# Side-chain replacements in a minibinder for a NUDIX hydrolase

Our target is a NUDIX hydrolase from Pseudomonadota.

Target sequence: MADADYNAIRTGIIQPALTLLPEKMRSPQAEVMLLAIGGQESRLHYRHQIGGPAHGLWQFEQGGGVKGVLEHKATRAMAAEVCAARQVPPTIPAVYAAIEFDDVLACCFARLLLWTDPGRLPNRTEESLGWTVYQRNWRPGQPHPQTWPTYWGKAVGSVYGEQA

Starting binder sequence: SRAELRRALRRLLELFRRLGFRPPPVSPVAERGGEPVVEIGGIEMTVESVERLYEFLKKYPRSRFPR

Every structure and every change in binding we discuss is a computed prediction, with nothing measured.

## 1. R64->F

We begin with R64->F in a binder loop. The arginine lies against target R86 and Q87 and makes a backbone hydrogen bond with R86. This variant is expected to be a weaker binder than the starting design, which remains the current lead. The new ring settles on target F101, while binder F65 leaves F101 and D102, and binder Y60 leaves target A94. Those losses may outweigh the new contacts that binder I43 and E44 make around target H45.

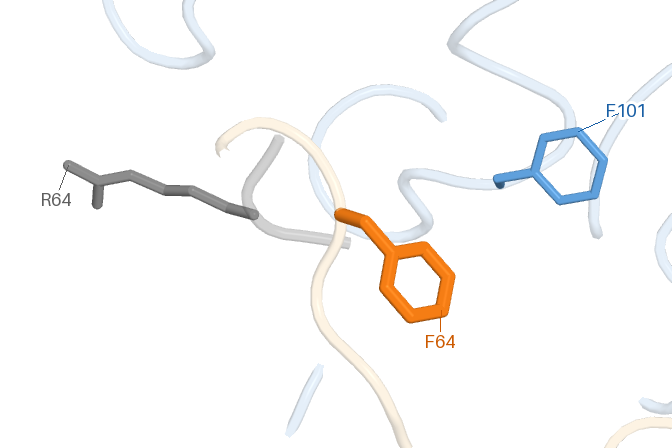
R64->F near target F101, with the old binder laid onto the new pose, the old side chain gray, the new one orange and target residues blue. The close-ups each come from a single predicted structure, whose polar contacts are dashed; the text follows the consensus of the predictions, so the two can differ.

## 2. S63->A

Next door, S63->A removes the hydroxyl from a serine that only grazes target R86, Q87 and V88. We get a design expected to be a much stronger binder, and it becomes the current lead. The alanine grazes the same residues, so the contacts don't explain the gain. Perhaps a methyl group favors a useful loop shape.

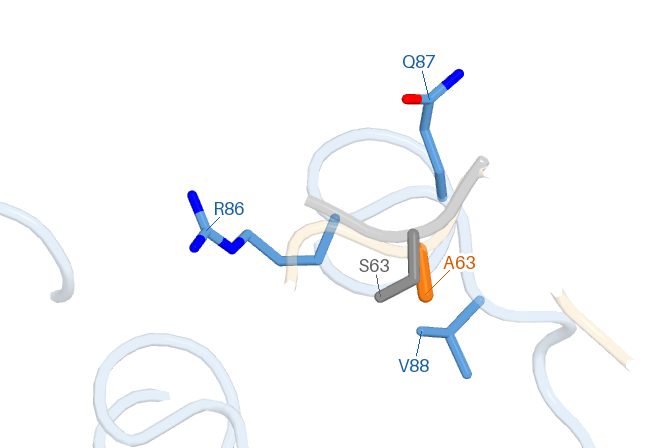
S63->A beside target R86, Q87 and V88.

## 3. R64->H and P66->E

Now take R64->H with P66->E. The arginine rests on target R86, bonded backbone to backbone, and the proline brushes target F101 and D102. The pair is expected to make a weaker binder, so we leave it behind. Histidine still touches R86 but loses the hydrogen bond, and glutamate just skims F101. Either the missing bond or a looser loop could be responsible.

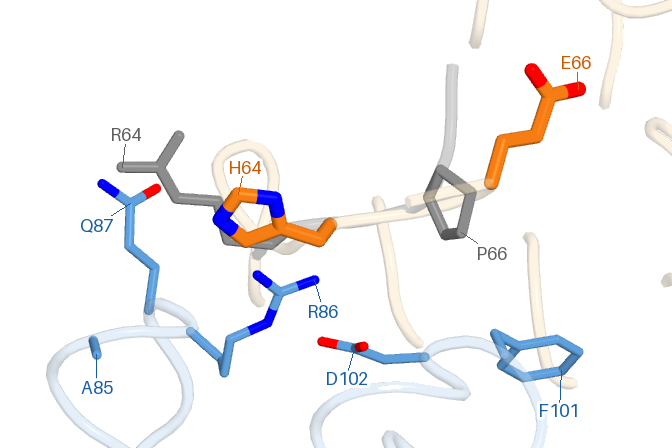
R64->H and P66->E with target R86, Q87, F101 and D102.

## 4. R32->T and R62->N

This trial shortens two binder arginines. R32->T is on the first strand, in light contact with target Y46 and I50, and R62->N is in the loop, at the edge of target Q87. Expected binding is about the same, and the current lead stands. Threonine finds no lasting contact, while asparagine still brushes Q87. Apparently neither arginine contributes much in this design.

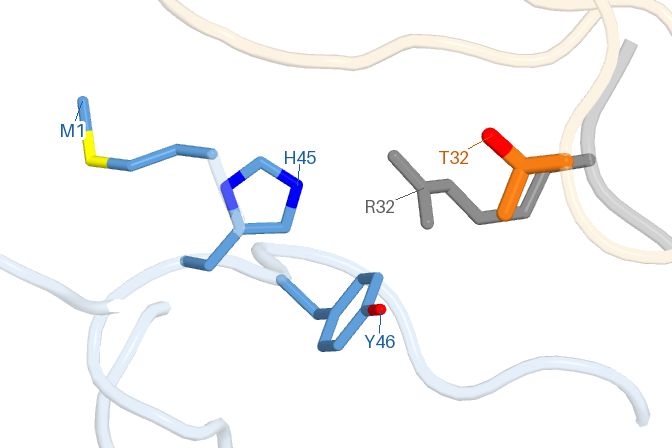
R32->T near target H45 and Y46.

## 5. R64->F with A63 in place

What does R64->F do now that its neighbor is alanine? The arginine sits against target R86 and shares a backbone hydrogen bond with it. The variant is expected to be a weaker binder than the current lead and is dropped. Phenylalanine keeps both the packing and the bond, so the contacts leave this result unexplained.

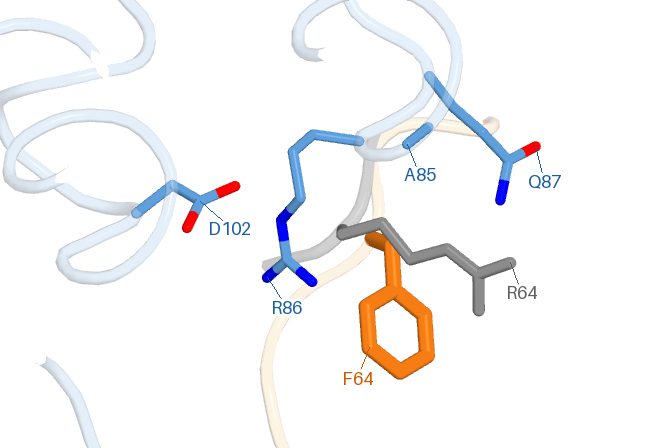
R64->F with target A85, R86, Q87 and D102.

## 6. R32->S and I43->T

Here R32->S comes with I43->T. The arginine skims target Y46 and I50, and the isoleucine, on the binder's third strand, leans on target R47 and F101. Together they give what is expected to be a weaker binder, and we keep neither. Serine makes no stable contact, threonine holds R47 but loses F101, and binder S49 loses its hydrogen bond to target E100. Since shortening R32 was tolerated earlier, I would suspect the small, polar threonine, though it isn't tested alone.

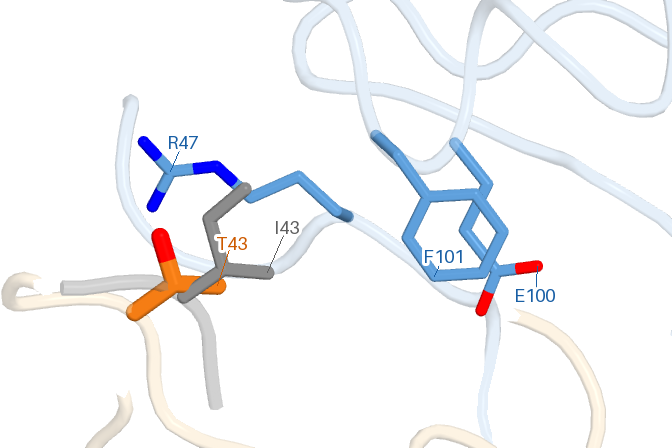
I43->T near target R47, E100 and F101.

## 7. F56->L

On the binder's second helix, F56->L replaces a ring that covers target A97 and A98. This one is expected to be a much weaker binder, leaving the current lead in place. The prediction finds no dependable placement on the target. Leucine is still hydrophobic, but with the rest of this binder unchanged it may fill the space over those alanines too loosely.

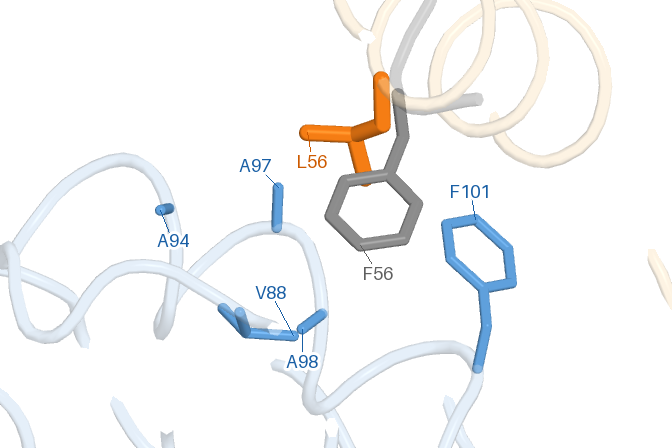
F56->L near target A97, A98 and F101, with the variant laid onto the earlier design's pose.

## 8. E44->P and R52->F

Consider E44->P with R52->F. The strand glutamate hydrogen-bonds to target H45. The helix arginine hydrogen-bonds to target H48, presses against H48 and F101, and forms a salt bridge with E100. We discard the result, which is expected to be a far weaker binder. How it would sit on the target is uncertain. Proline can disrupt a strand, and phenylalanine cannot supply arginine's polar bonds, so either could be the cause.

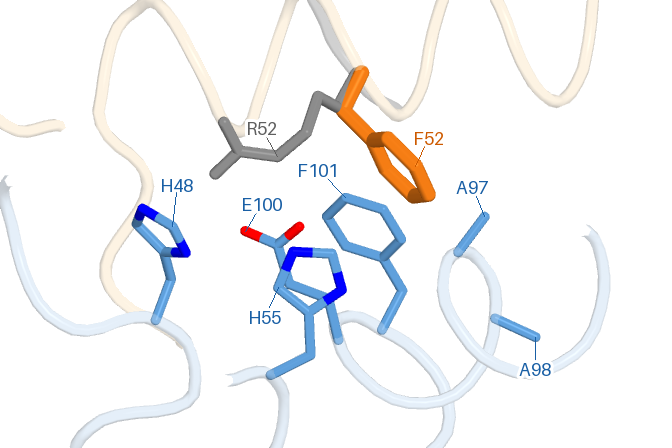
R52->F near target H48, E100 and F101, with the variant laid onto the earlier design's pose.

## 9. F56->L and R64->F

Now we combine F56->L and R64->F, changing the ring over target A97 and A98 and the arginine against target R86. The combination is expected to be a stronger binder, and both replacements enter the current lead. Leucine covers the same alanines. F64 gives up the backbone hydrogen bond but spreads across target R86, Q87 and D102, and binder R62 now rests on Q87.

Notice that each replacement was unfavorable alone in this same background, so the benefit belongs to the pair. A smaller helix residue may let the loop settle with its new ring against the target.

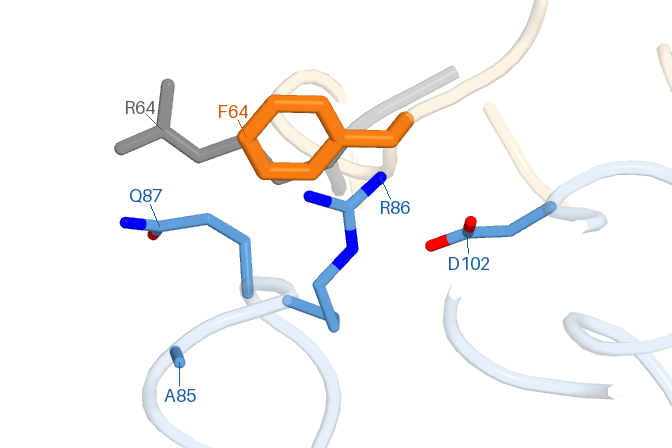
R64->F with target A85, R86, Q87 and D102.

## 10. M45->L and P66->N

We turn to M45->L and P66->N. The strand methionine lies on target F101, which the loop proline only brushes. A much weaker binder is expected, and the current lead stays. Leucine keeps the F101 contact, and asparagine grazes target Q87. Binder L56 and F64 also meet F101, but F64 leaves target R86 and Q87, suggesting an unhelpful shift in the loop.

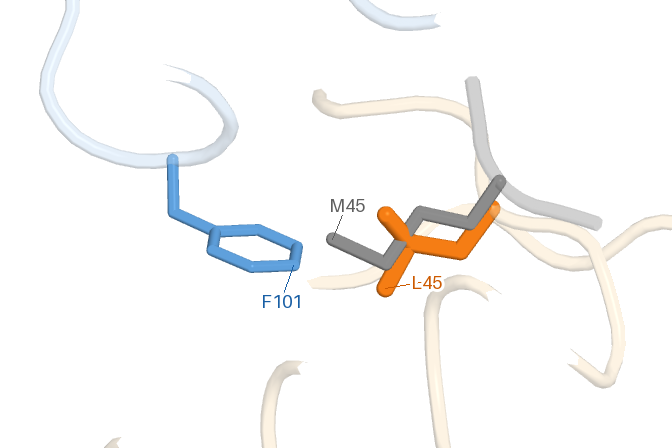
M45->L beside target F101.

## 11. P66->N

Let's look at P66->N alone, replacing the proline at the fringe of target F101. It too is expected to be a much weaker binder and is set aside. Asparagine touches and hydrogen-bonds to target Q87, and binder R67 forms a salt bridge with target D102. However, R67 also approaches the like charge of target R86, and binder F64 loses R86 and Q87. In this setting, proline probably helps keep the loop positioned.

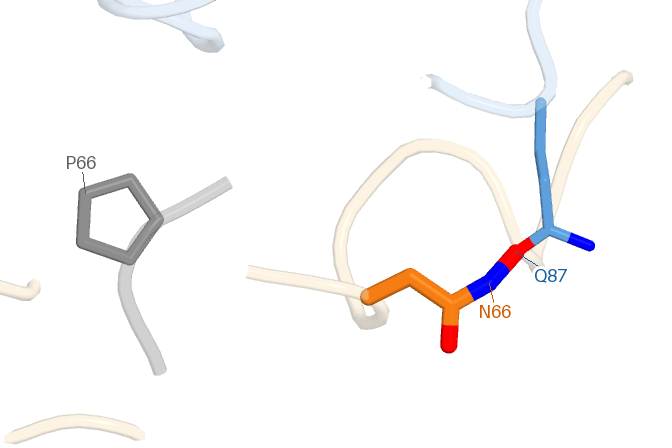
P66->N near target Q87, with the old binder laid onto the new pose.

## 12. R52->Y

With R52->Y, we replace the arginine that hydrogen-bonds to target H48, pairs with E100 and lies against F101. The design is expected to be a far weaker binder, so arginine stays. The binder adopts a different pose, with tyrosine against target A4, D5, A8 and I9. As with phenylalanine here, a neutral ring cannot balance E100, which suggests that the charge helps hold the binder at its site.

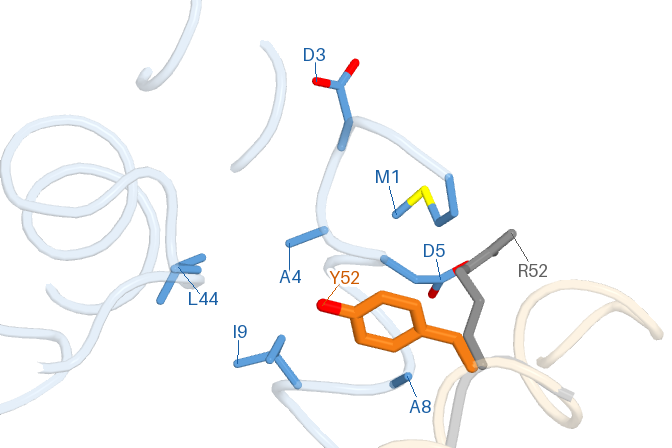
R52->Y near target A4, D5, A8 and I9, with the old binder laid onto the new pose.

## 13. F65->L

Back in the loop, F65->L removes a ring that rests on target F101. We expect a much weaker binder and retain the current lead. Leucine makes no persistent target contact. Binder L56 and F64 pick up F101, with F64 leaving target R86 and Q87. The ring at 65 may both cover F101 and keep its neighbor in place.

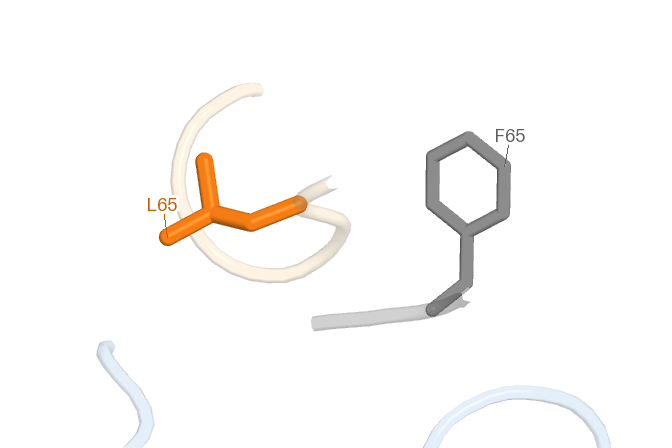
F65->L, with the old binder laid onto the new pose and no target residue close enough to draw.

## 14. I43->M and P66->N

This trial pairs I43->M with P66->N. The isoleucine contacts target R47 and F101, while the proline skims F101. The variant is expected to be a much weaker binder and goes no further. Methionine preserves isoleucine's contacts, and asparagine brushes target Q87. Binder F64 trades target R86 and Q87 for F101, and binder R67 nears the positive R86. This resembles P66->N alone, so we learn little about methionine.

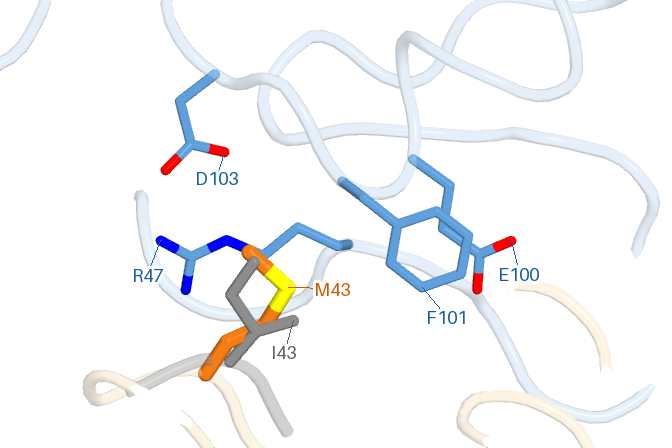
I43->M with target R47, E100, F101 and D103.

## 15. S49->A and P66->N

Next come S49->A and P66->N. The serine, on the binder's second helix, hydrogen-bonds to target E100, and the proline lightly touches target F101. With these, the design is expected to be a far weaker binder, and the current lead holds. No reliable binding arrangement emerges. Alanine cannot make serine's bond, but P66->N is already costly alone, so we cannot divide the blame.

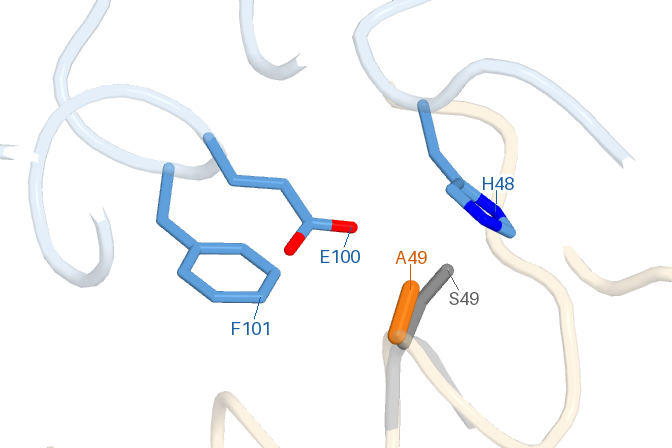
S49->A near target H48, E100 and F101, with the variant laid onto the earlier design's pose.

## 16. L56->E

L56->E puts a charge in place of the leucine lying over target A97 and A98. The outcome is expected to be a much weaker binder, so we keep leucine. The prediction cannot place this variant with confidence. Burying a carboxylate against alanine methyl groups is likely costly, since they cannot replace the water it gives up.

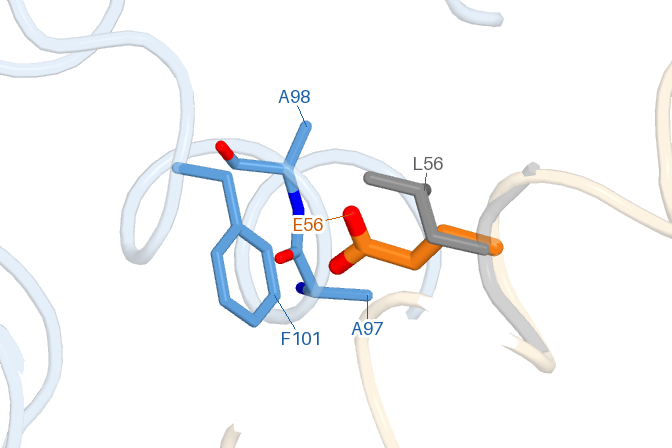
L56->E near target A97, A98 and F101, with the variant laid onto the earlier design's pose.

## 17. R32->L and L53->F

Now try R32->L with L53->F. In the current lead, the arginine rests on target Y46 and I50, and the helix leucine on target F101. This pair is expected to yield a much weaker binder and is not carried forward. L32 has no stable target contact, while F53 stays on F101. Binder L56 gains F101 and binder R62 gains a backbone hydrogen bond to target Q87, but binder S49 loses target E100 and binder F64 loses target R86 and Q87. The larger ring may crowd the interface, though neither replacement is isolated.

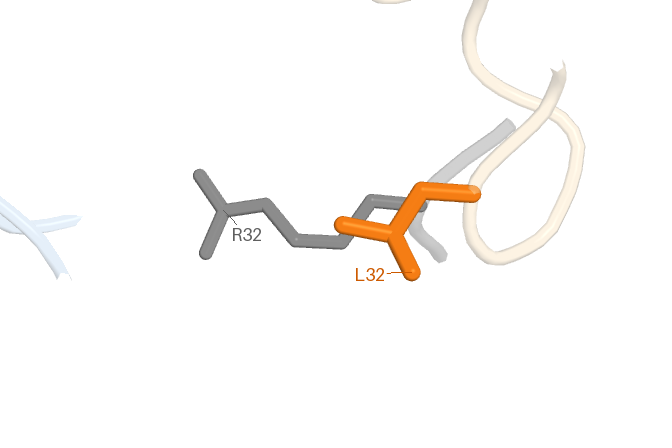
R32->L, with the old binder laid onto the new pose and no target residue close enough to draw.

## 18. M45->L and S49->A

M45->L and S49->A change the methionine against target F101 and the serine bonded to target E100. Here we expect a far weaker binder, and the current lead is unchanged. There is no trustworthy pose to inspect. Branched leucine might fit less well than flexible methionine, or the missing hydroxyl might matter, and we cannot tell which.

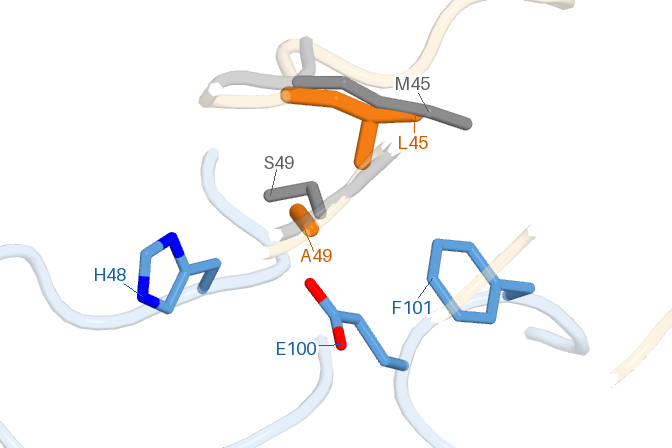
S49->A and M45->L near target H48, E100 and F101, with the variant laid onto the earlier design's pose.

## 19. F21->R and P66->N

Here P66->N accompanies F21->R in another binder loop. The proline grazes target F101, and the phenylalanine has no regular target contact. The variant is expected to be a comparable binder, so the current lead stays. R21 also makes no lasting contact, N66 forms a backbone hydrogen bond with F101, and binder S49 loses its bond to target E100. Binder F64 keeps its hold on target R86 and Q87. F21->R therefore seems to offset the cost of P66->N, by a route the contacts don't reveal.

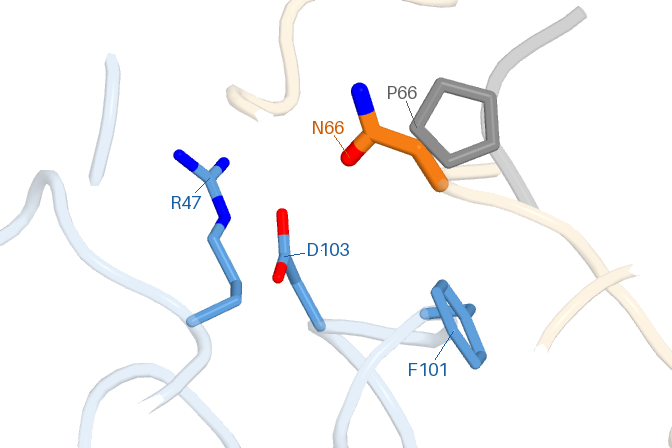
P66->N with target R47, F101 and D103.

## What this target wants from a binder

The best design comes from trial 9 and carries F56->L, S63->A and R64->F. It is expected to be a much stronger binder than the starting design, and its interface is predicted with confidence.

Final binder sequence: SRAELRRALRRLLELFRRLGFRPPPVSPVAERGGEPVVEIGGIEMTVESVERLYELLKKYPRAFFPR

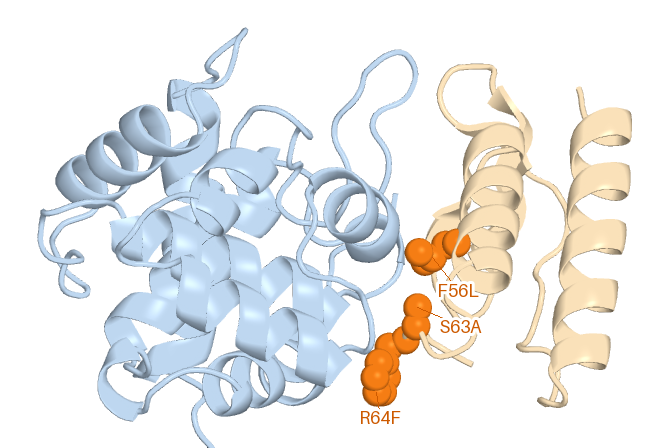
The final complex, with the target pale blue, the binder pale orange and side chains that differ from the start as orange spheres.

The predictions favor a hydrophobic cluster around target F101, supplied by binder I43, M45, L53 and F65, with the clearest evidence for a ring at 65. Beside it, they favor arginine at binder position 52, reaching target H48 and E100. Binder S49 also bonds to E100, although one variant loses that bond with no net cost.

Target A97 and A98 suit a nonpolar side chain at binder position 56, and binder Y60 covers nearby target P89 and A94. In the loop, the predictions favor alanine at 63 and phenylalanine at 64, lying on target R86, Q87 and D102, provided position 56 is leucine. Proline is the safer choice at 66.

They disfavor an acid at 56, a neutral ring at 52, and loop changes that pull binder F64 off target R86 and Q87. Above all, they favor judging replacements in context, because two that are unfavorable separately can help together.